The starting design is a nanobody that meets its target, an actinomycete protein containing an oxidoreductase C-terminal domain, with all three CDR loops.

Target: MPYVWSDQFGLKIQVAGRTDLADEVVPLHGDGLDGGPVRGTVVGYFAGGELVAVAAFGAARYLPRYRSLVAAGAGPAAVSAVAGELRSAATR

Starting nanobody: QVQLQESGGGLVQSGGSLRLSCAASRNNVLILAWGWYRQAPGNQRELVASINFDGITNYVDSVKGRFTISRDIAENTVYLQMNSLNPEDTAVYYCKGDALYGRGLNEYWGKGTQVTVSS

Here is the predicted structure of the unmutated complex.
Amino acid sequence: MPYVWSDQFGLKIQVAGRTDLADEVVPLHGDGLDGGPVRGTVVGYFAGGELVAVAAFGAARYLPRYRSLVAAGAGPAAVSAVAGELRSAATR
Amino acid sequence: QVQLQESGGGLVQSGGSLRLSCAASRNNVLILAWGWYRQAPGNQRELVASINFDGITNYVDSVKGRFTISRDIAENTVYLQMNSLNPEDTAVYYCKGDALYGRGLNEYWGKGTQVTVSS
């Protein structure tokens, strides 16, 4: 459903859930928040320990799993486990 | 609500330096790009410098070599180091942040900080 395009970065920015609900923003994939490449970056938005949104920067392949976690109100442990699985799959 | 707050303005003699800072009010905001703009009385607001998420910078020609934009991603803060100031740099300086917040990418502005360069 909702996603954002950004001409400034030449890539698709896709959002699942509500970023304005969050009290914390956490990197899930990539190094964009650490000054690395923006493409491939995925960021998680938490409110009260519940995943309320995910933003993907040229990283659409990850969204189906994270959209499901947002819908389920997943906690940090479940999100971390999925992130680990997806990182392992990506190195293959 | 995303709020941006500038600091570091003031009065300085020609040839002097100032360092402007601008911080976002929340750690739940992802700022994708920052800009510094300035507006002197009777003029339109003009871009001075910008920095994107990848750290790529741009400057207006009149400040190249004298001004440096930088940011601290962990502190959600942008800076403008202004060296070799001259009276033509006198203006209100505004920071702008392009933030991923709510329904998408939105621009937000600070209230401005006065920079006055005396001869």

Numbering runs sequentially along each chain rather than by an antibody scheme. Every structure and every effect on binding here comes from computation, not experiment.

In CDR1, N28 hydrogen-bonds to the backbone of target A22, L30 rests against target L33 and F57, and L32 against target F9 and F57. CDR2 residues N52, F53 and D54 cover a patch formed by target F9, G32, L33 and V38, while framework I73 also meets target L33. In CDR3, L100 contacts target V15, Y101 lies against target D20, and the G102 backbone hydrogen-bonds to target T19. Each variant mutates the nanobody and is compared with the reference, the best design so far.

Computed for G104Q: essentially unaltered binding to the target. This CDR3 glycine only grazes target V4, and glutamine does the same. The added side chain appears to find little to engage, and G104 stays.

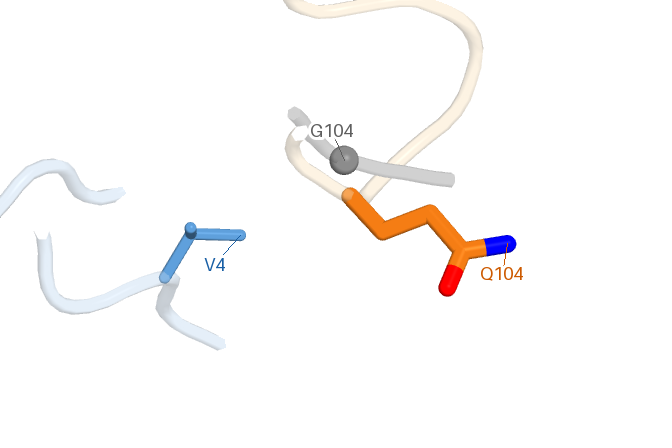
G104Q near target V4, with the old side chain gray, the new one orange and target residues blue. These views use one predicted model apiece and draw its polar contacts as dashes; the discussion ignores those that don't recur across predictions.

So, the F53M variant versus the reference: the variant is predicted to bind tighter. In CDR2, phenylalanine contacts target F9, G32, L33 and V38, whereas methionine keeps only G32 and V38. A flexible hydrophobic chain may fit this loop surface more easily than a rigid ring, though the contacts alone do not explain the gain. F53M joins the reference.

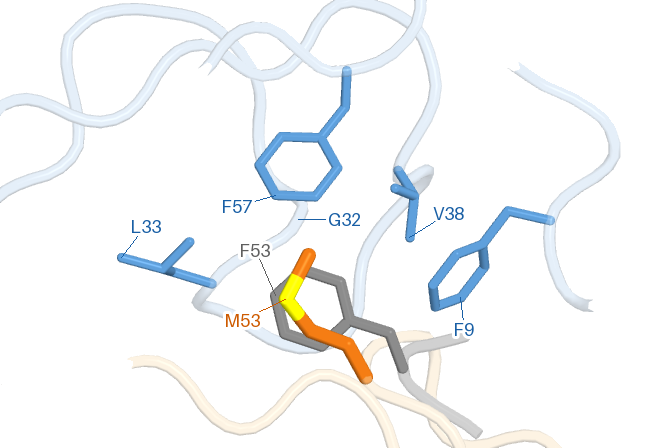
F53M with target F9, G32, L33, V38 and F57.

D54R may render the binder, relative to the reference, less potent in predicted binding. The CDR2 aspartate sits against target V38, but with arginine the nanobody cannot be placed reliably. The reversed charge or the added bulk could be responsible. D54 stays.

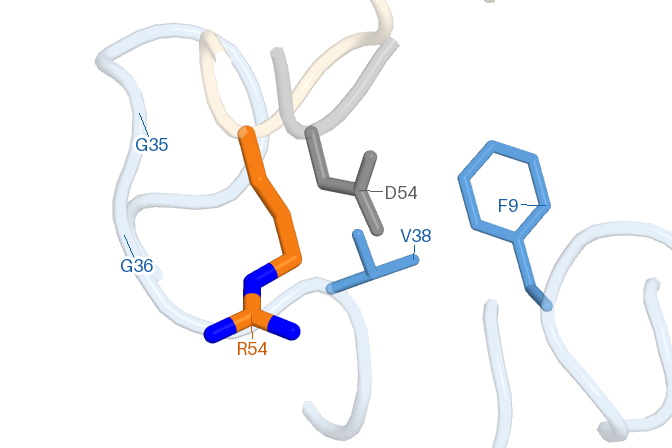
D54R with target F9, G35, G36 and V38.

Computed for Y101F: about the same binding. Either ring at this CDR3 position lies against target D20, suggesting that the tyrosine hydroxyl contributes little. The reference keeps Y101.

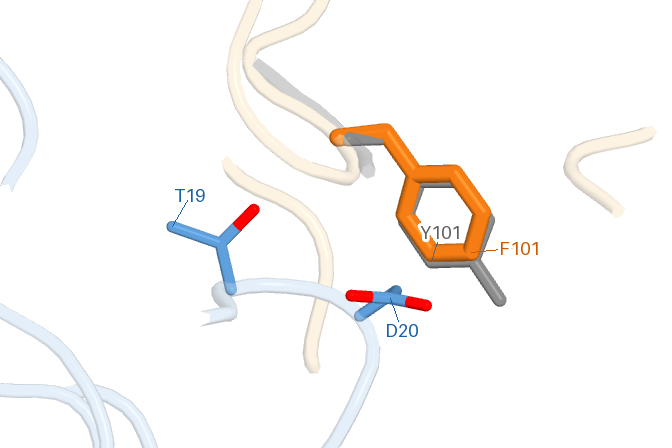
Y101F with target T19 and D20.

With L30M and M53L together, the variant is predicted to bind weaker than the reference. L30 in CDR1 had rested against target L33 and F57, and M53 against target G32 and V38; the variant has no dependable binding geometry. Both mutations preserve hydrophobicity, which points to shape, but this pair cannot show which is at fault. Neither is kept.

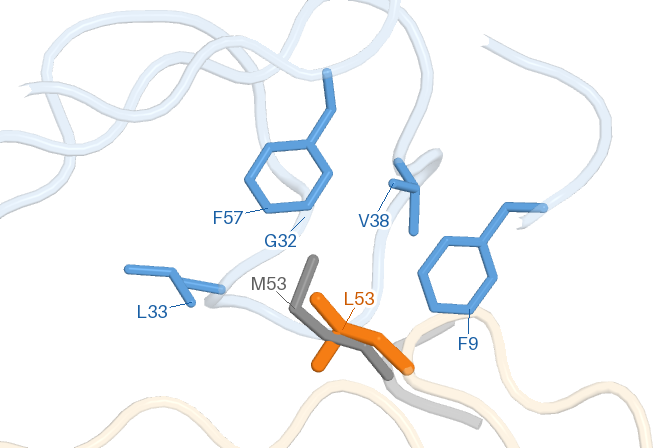
M53L with target F9, G32, L33, V38 and F57.

L30M alone may render the binder less potent, according to the prediction. Its position on the target again becomes uncertain. Branched leucine probably fits against target L33 and F57 better than linear methionine does. This mutation could account for the preceding loss, leaving the effect of M53L unresolved. L30 stays.

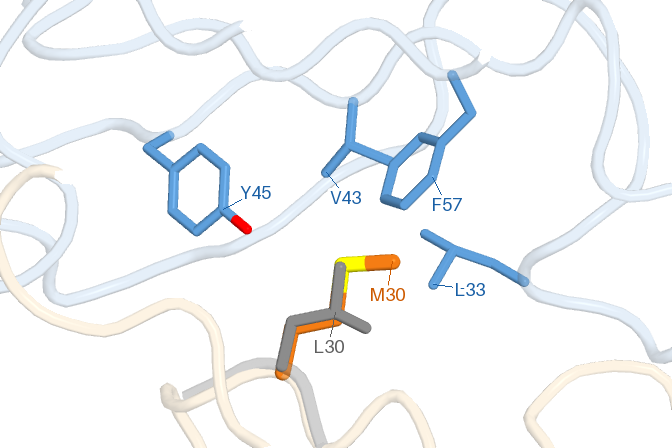
L30M with target L33, V43, Y45 and F57.

Computed for D54H: much weaker binding. Aspartate's contact with target V38 gives way to a complex too uncertain to interpret. Histidine, like arginine, removes the negative charge and adds bulk, and either change might be unwelcome here. It is dropped.

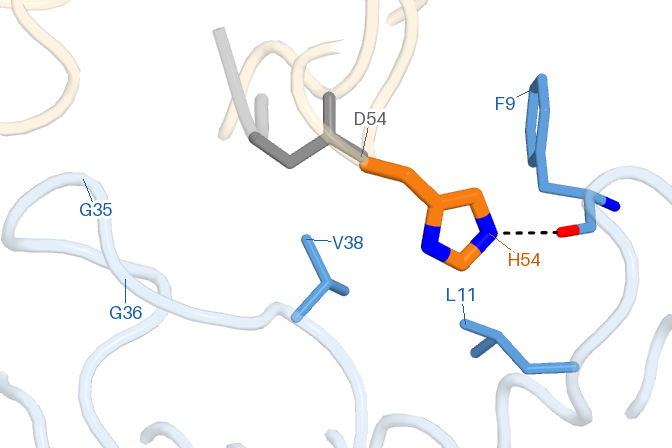
D54H with target F9, L11, G35, G36 and V38.

So, the variant carrying R26V and L100T versus the reference: the variant is predicted to bind far weaker. In the reference, CDR1 residue R26 hydrogen-bonds to the backbone of target A22, and L100 in CDR3 contacts target I13 and F57. Valine has no side-chain hydrogen-bond donor, and threonine is shorter and more polar than leucine. No reliable placement emerges, the two effects cannot be separated, and both mutations are discarded.

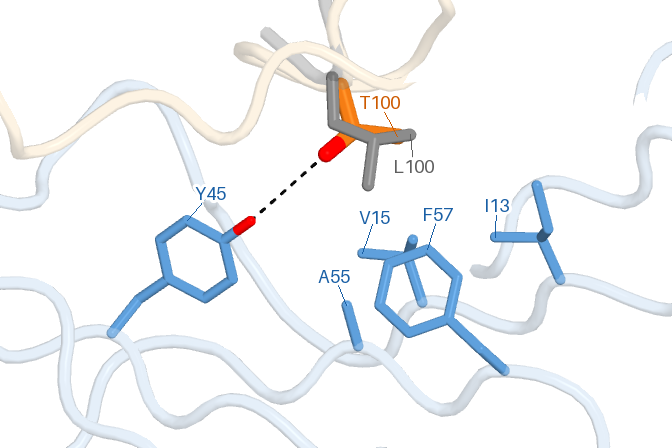
L100T with target I13, V15, Y45, A55 and F57.

L100A may render the binder far less potent than the reference in predicted binding. The model no longer settles on a convincing complex. Alanine is nonpolar but probably too short to reach target I13 and F57, implying that this strand surface needs a substantial hydrophobic side chain. L100 stays.

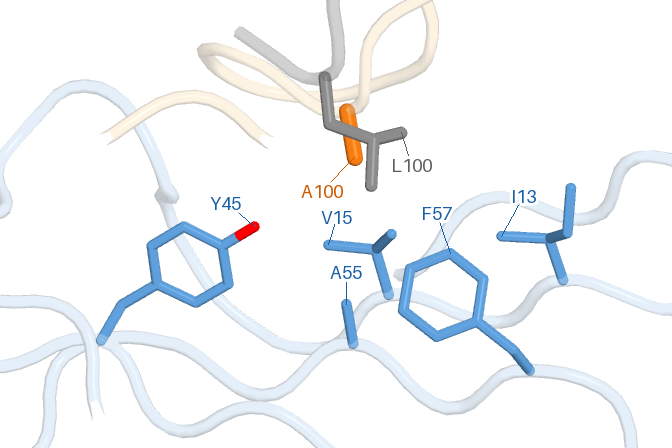
L100A with target I13, V15, Y45, A55 and F57.

Computed for R26G: weaker binding. The hydrogen bond to the backbone of target A22 disappears, and glycine makes no persistent contact in its place. Arginine's long reach and donor groups seem useful here, and glycine may also loosen CDR1. R26 stays.

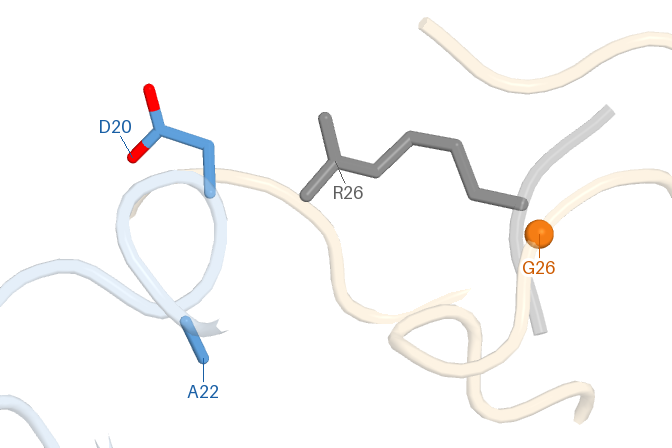
R26G with target D20 and A22.

For D54E versus the reference, the variant is predicted to bind tighter. Aspartate contacts only target V38; glutamate also meets target F9 and P37 and hydrogen-bonds to the V38 backbone. One extra methylene apparently brings the carboxylate within reach of a backbone NH, a role that arginine and histidine are less suited to fill. D54E is carried forward.

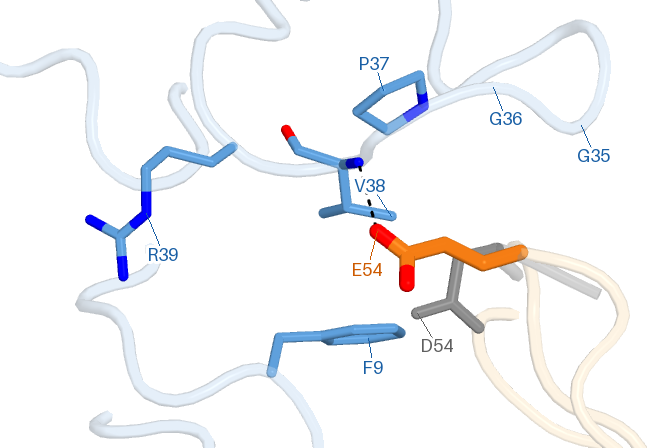
D54E with target F9, G35, G36, P37, V38 and R39.

L105P may make the binder much less potent in predicted binding. Leucine at this CDR3 position contacts target V4, whereas proline meets target W5, which the binder's L100 now touches too. Proline restricts the backbone and may shift the loop into a poorer arrangement despite these new contacts. L105 stays.

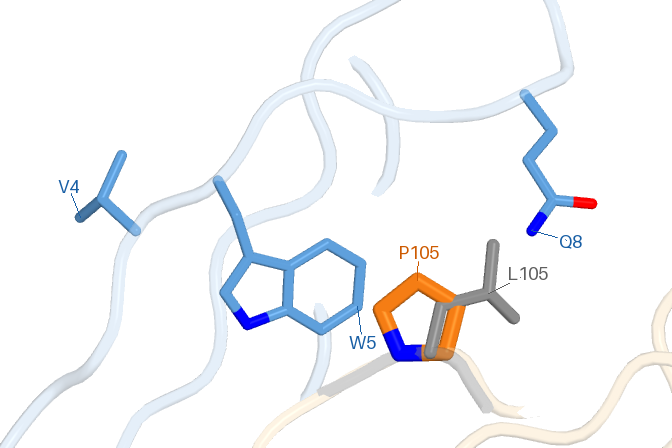
L105P with target V4, W5 and Q8.

Computed for N28T: tighter binding. In CDR1, asparagine hydrogen-bonds to the backbone of target A22 and touches target D23. Threonine gives up that bond but lies along target D23, E24 and V25, and the binder's N52 gains a hydrogen bond to target Q8. A compact, branched side chain seems to seat better along this strand. N28T enters the reference.

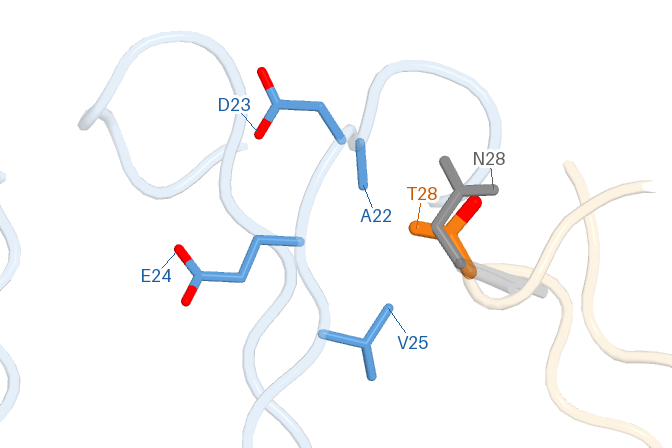
N28T with target A22, D23, E24 and V25.

So, the V29A variant versus the reference: they are predicted to bind about the same. Neither side chain at this CDR1 position keeps in touch with the target, so trimming it plausibly costs little. V29 stays.

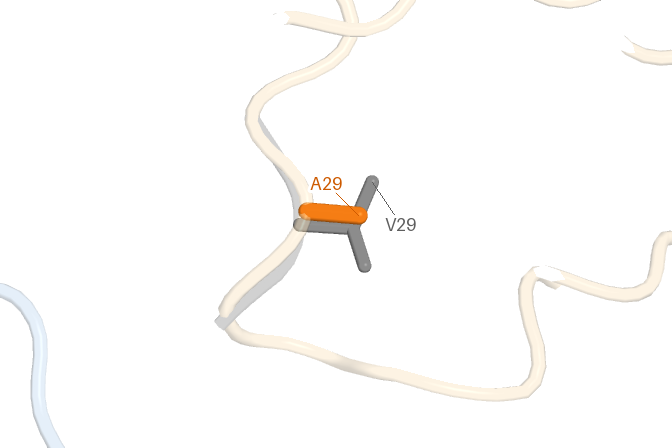
V29A, with no target residue close enough to be drawn.

Y101R may leave the binder less potent than the reference, as modelled. Arginine lies against target D20 as tyrosine does, but no salt bridge appears. Elsewhere in CDR3, L100 trades target F57 for V15, L105 settles against target V4, and R103 hydrogen-bonds to the backbone of target G17. With phenylalanine tolerated, a ring may support this loop better than an opposite charge does. Y101 stays.

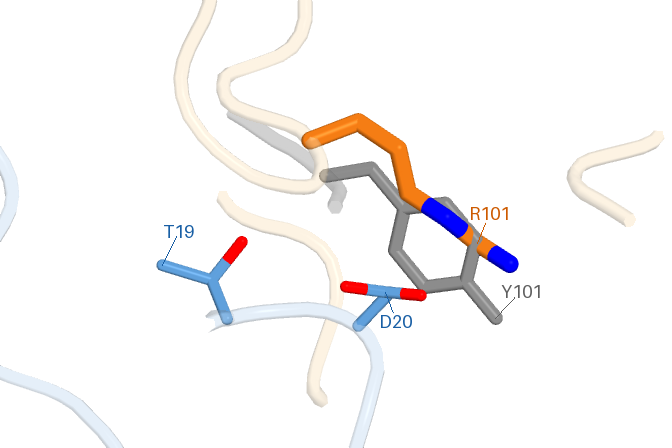
Y101R with target T19 and D20.

Computed for L32T with Y101K: far weaker binding. L32 in CDR1 had contacted target F57 and Y101 target D20, and the variant cannot be positioned with any certainty. Losing hydrophobic bulk at the first site and the ring at the second could both matter. Neither mutation is kept.

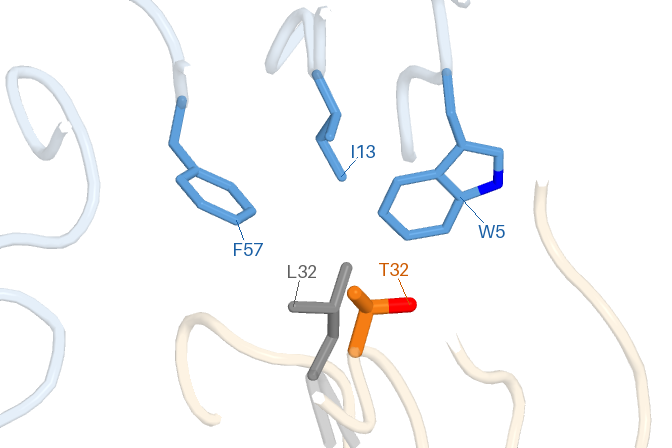
L32T with target W5, I13 and F57.

Set against the reference, the L105V variant is predicted to bind about equally. Leucine only brushes target V4 in this reference, while valine sits against it, and the binder's L100 moves from target F57 to V15. Unlike proline, a smaller ordinary aliphatic residue seems acceptable. L105 stays.

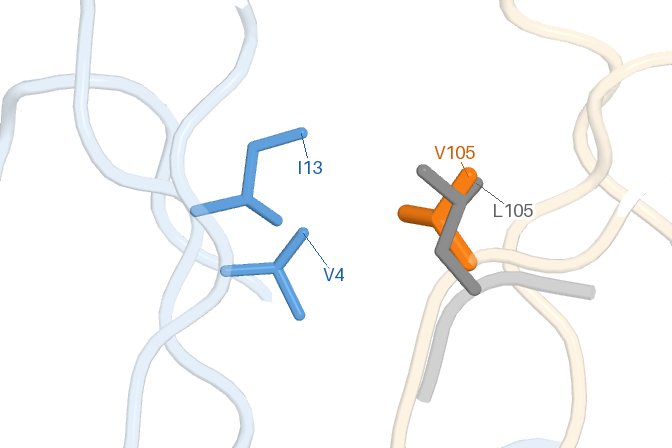
L105V with target V4 and I13.

A33L with G102N may render the binder more potent in predicted binding. In CDR1, the binder's A33 scarcely reaches target Q8, and leucine makes fuller contact. In CDR3, asparagine keeps a backbone hydrogen bond to target T19, loses glycine's backbone-to-backbone bond with it, and adds contact with target D20. The binder's T28 also reaches target A22, and its L32 and M53 reach target F9. Better filling of the interface is a plausible cause, though neither mutation can be credited alone. Both are kept.

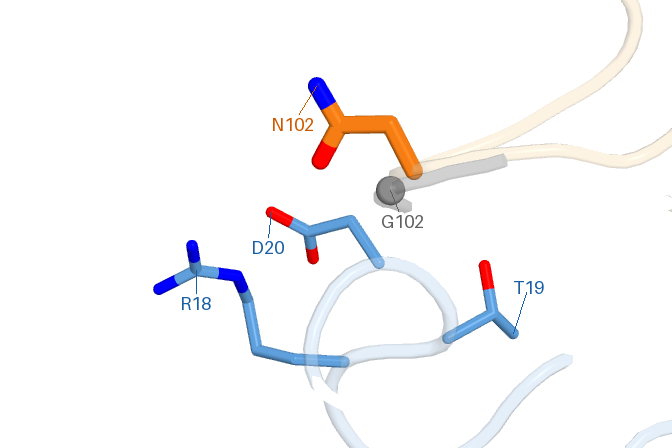
G102N with target R18, T19 and D20.

Computed for L32N with L105F: much weaker binding. L32 had rested against target F9 and F57, and L105 against target V4; the variant yields no trustworthy arrangement. A polar amide may suit those aromatic rings poorly, and phenylalanine may crowd V4, but the effects are not separable. Both are dropped.

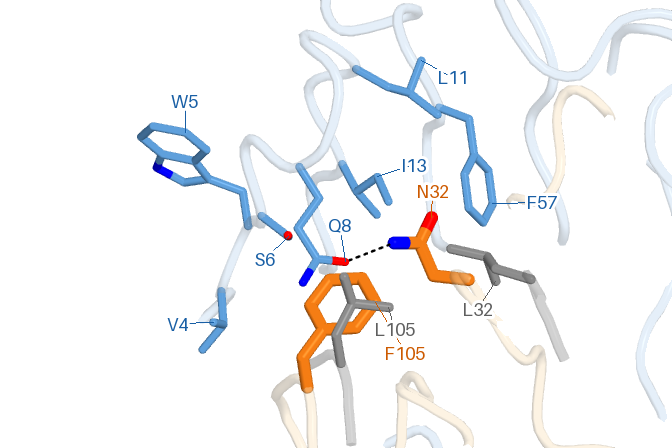
L32N and L105F with target V4, W5, S6, Q8, L11, I13 and F57.

The best design overall carries N28T, A33L, F53M, D54E and G102N. It is predicted to bind far better than the start, with a confidently modelled interface.

Final nanobody: QVQLQESGGGLVQSGGSLRLSCAASRNTVLILLWGWYRQAPGNQRELVASINMEGITNYVDSVKGRFTISRDIAENTVYLQMNSLNPEDTAVYYCKGDALYNRGLNEYWGKGTQVTVSS

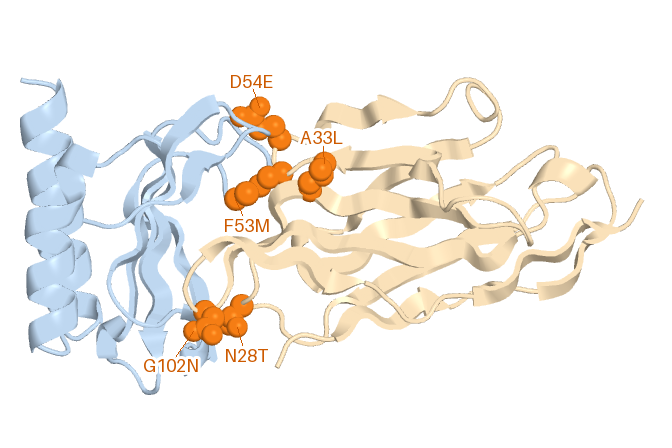
The final complex, with the target pale blue, the binder pale orange and side chains that differ from the start as orange spheres.

For this target, the predictions favor a hydrophobic center built from leucines: binder L30 against target L33, V43 and F57, binder L32 against target F9 and F57, and binder L100 against target I13 and V15. Methionine at 30 and alanine at 100 are disfavored, as are polar residues at 32 and 100, although those appear only in paired mutations. In CDR2, the predictions prefer flexible methionine at 53 and glutamate at 54, which reaches the backbone of target V38, with N52 bonding to target Q8. Arginine and histidine at 54 are best avoided.

Around target T19 to V25, they favor arginine at binder position 26 for backbone hydrogen bonds, compact threonine at 28, and an aromatic ring rather than a positive charge at 101. Leucine at 33 and asparagine at 102 are supported as a pair. Position 105 accepts leucine or valine beside target V4 but disfavors proline, while the mutations tried at 29 and 104 make little predicted difference.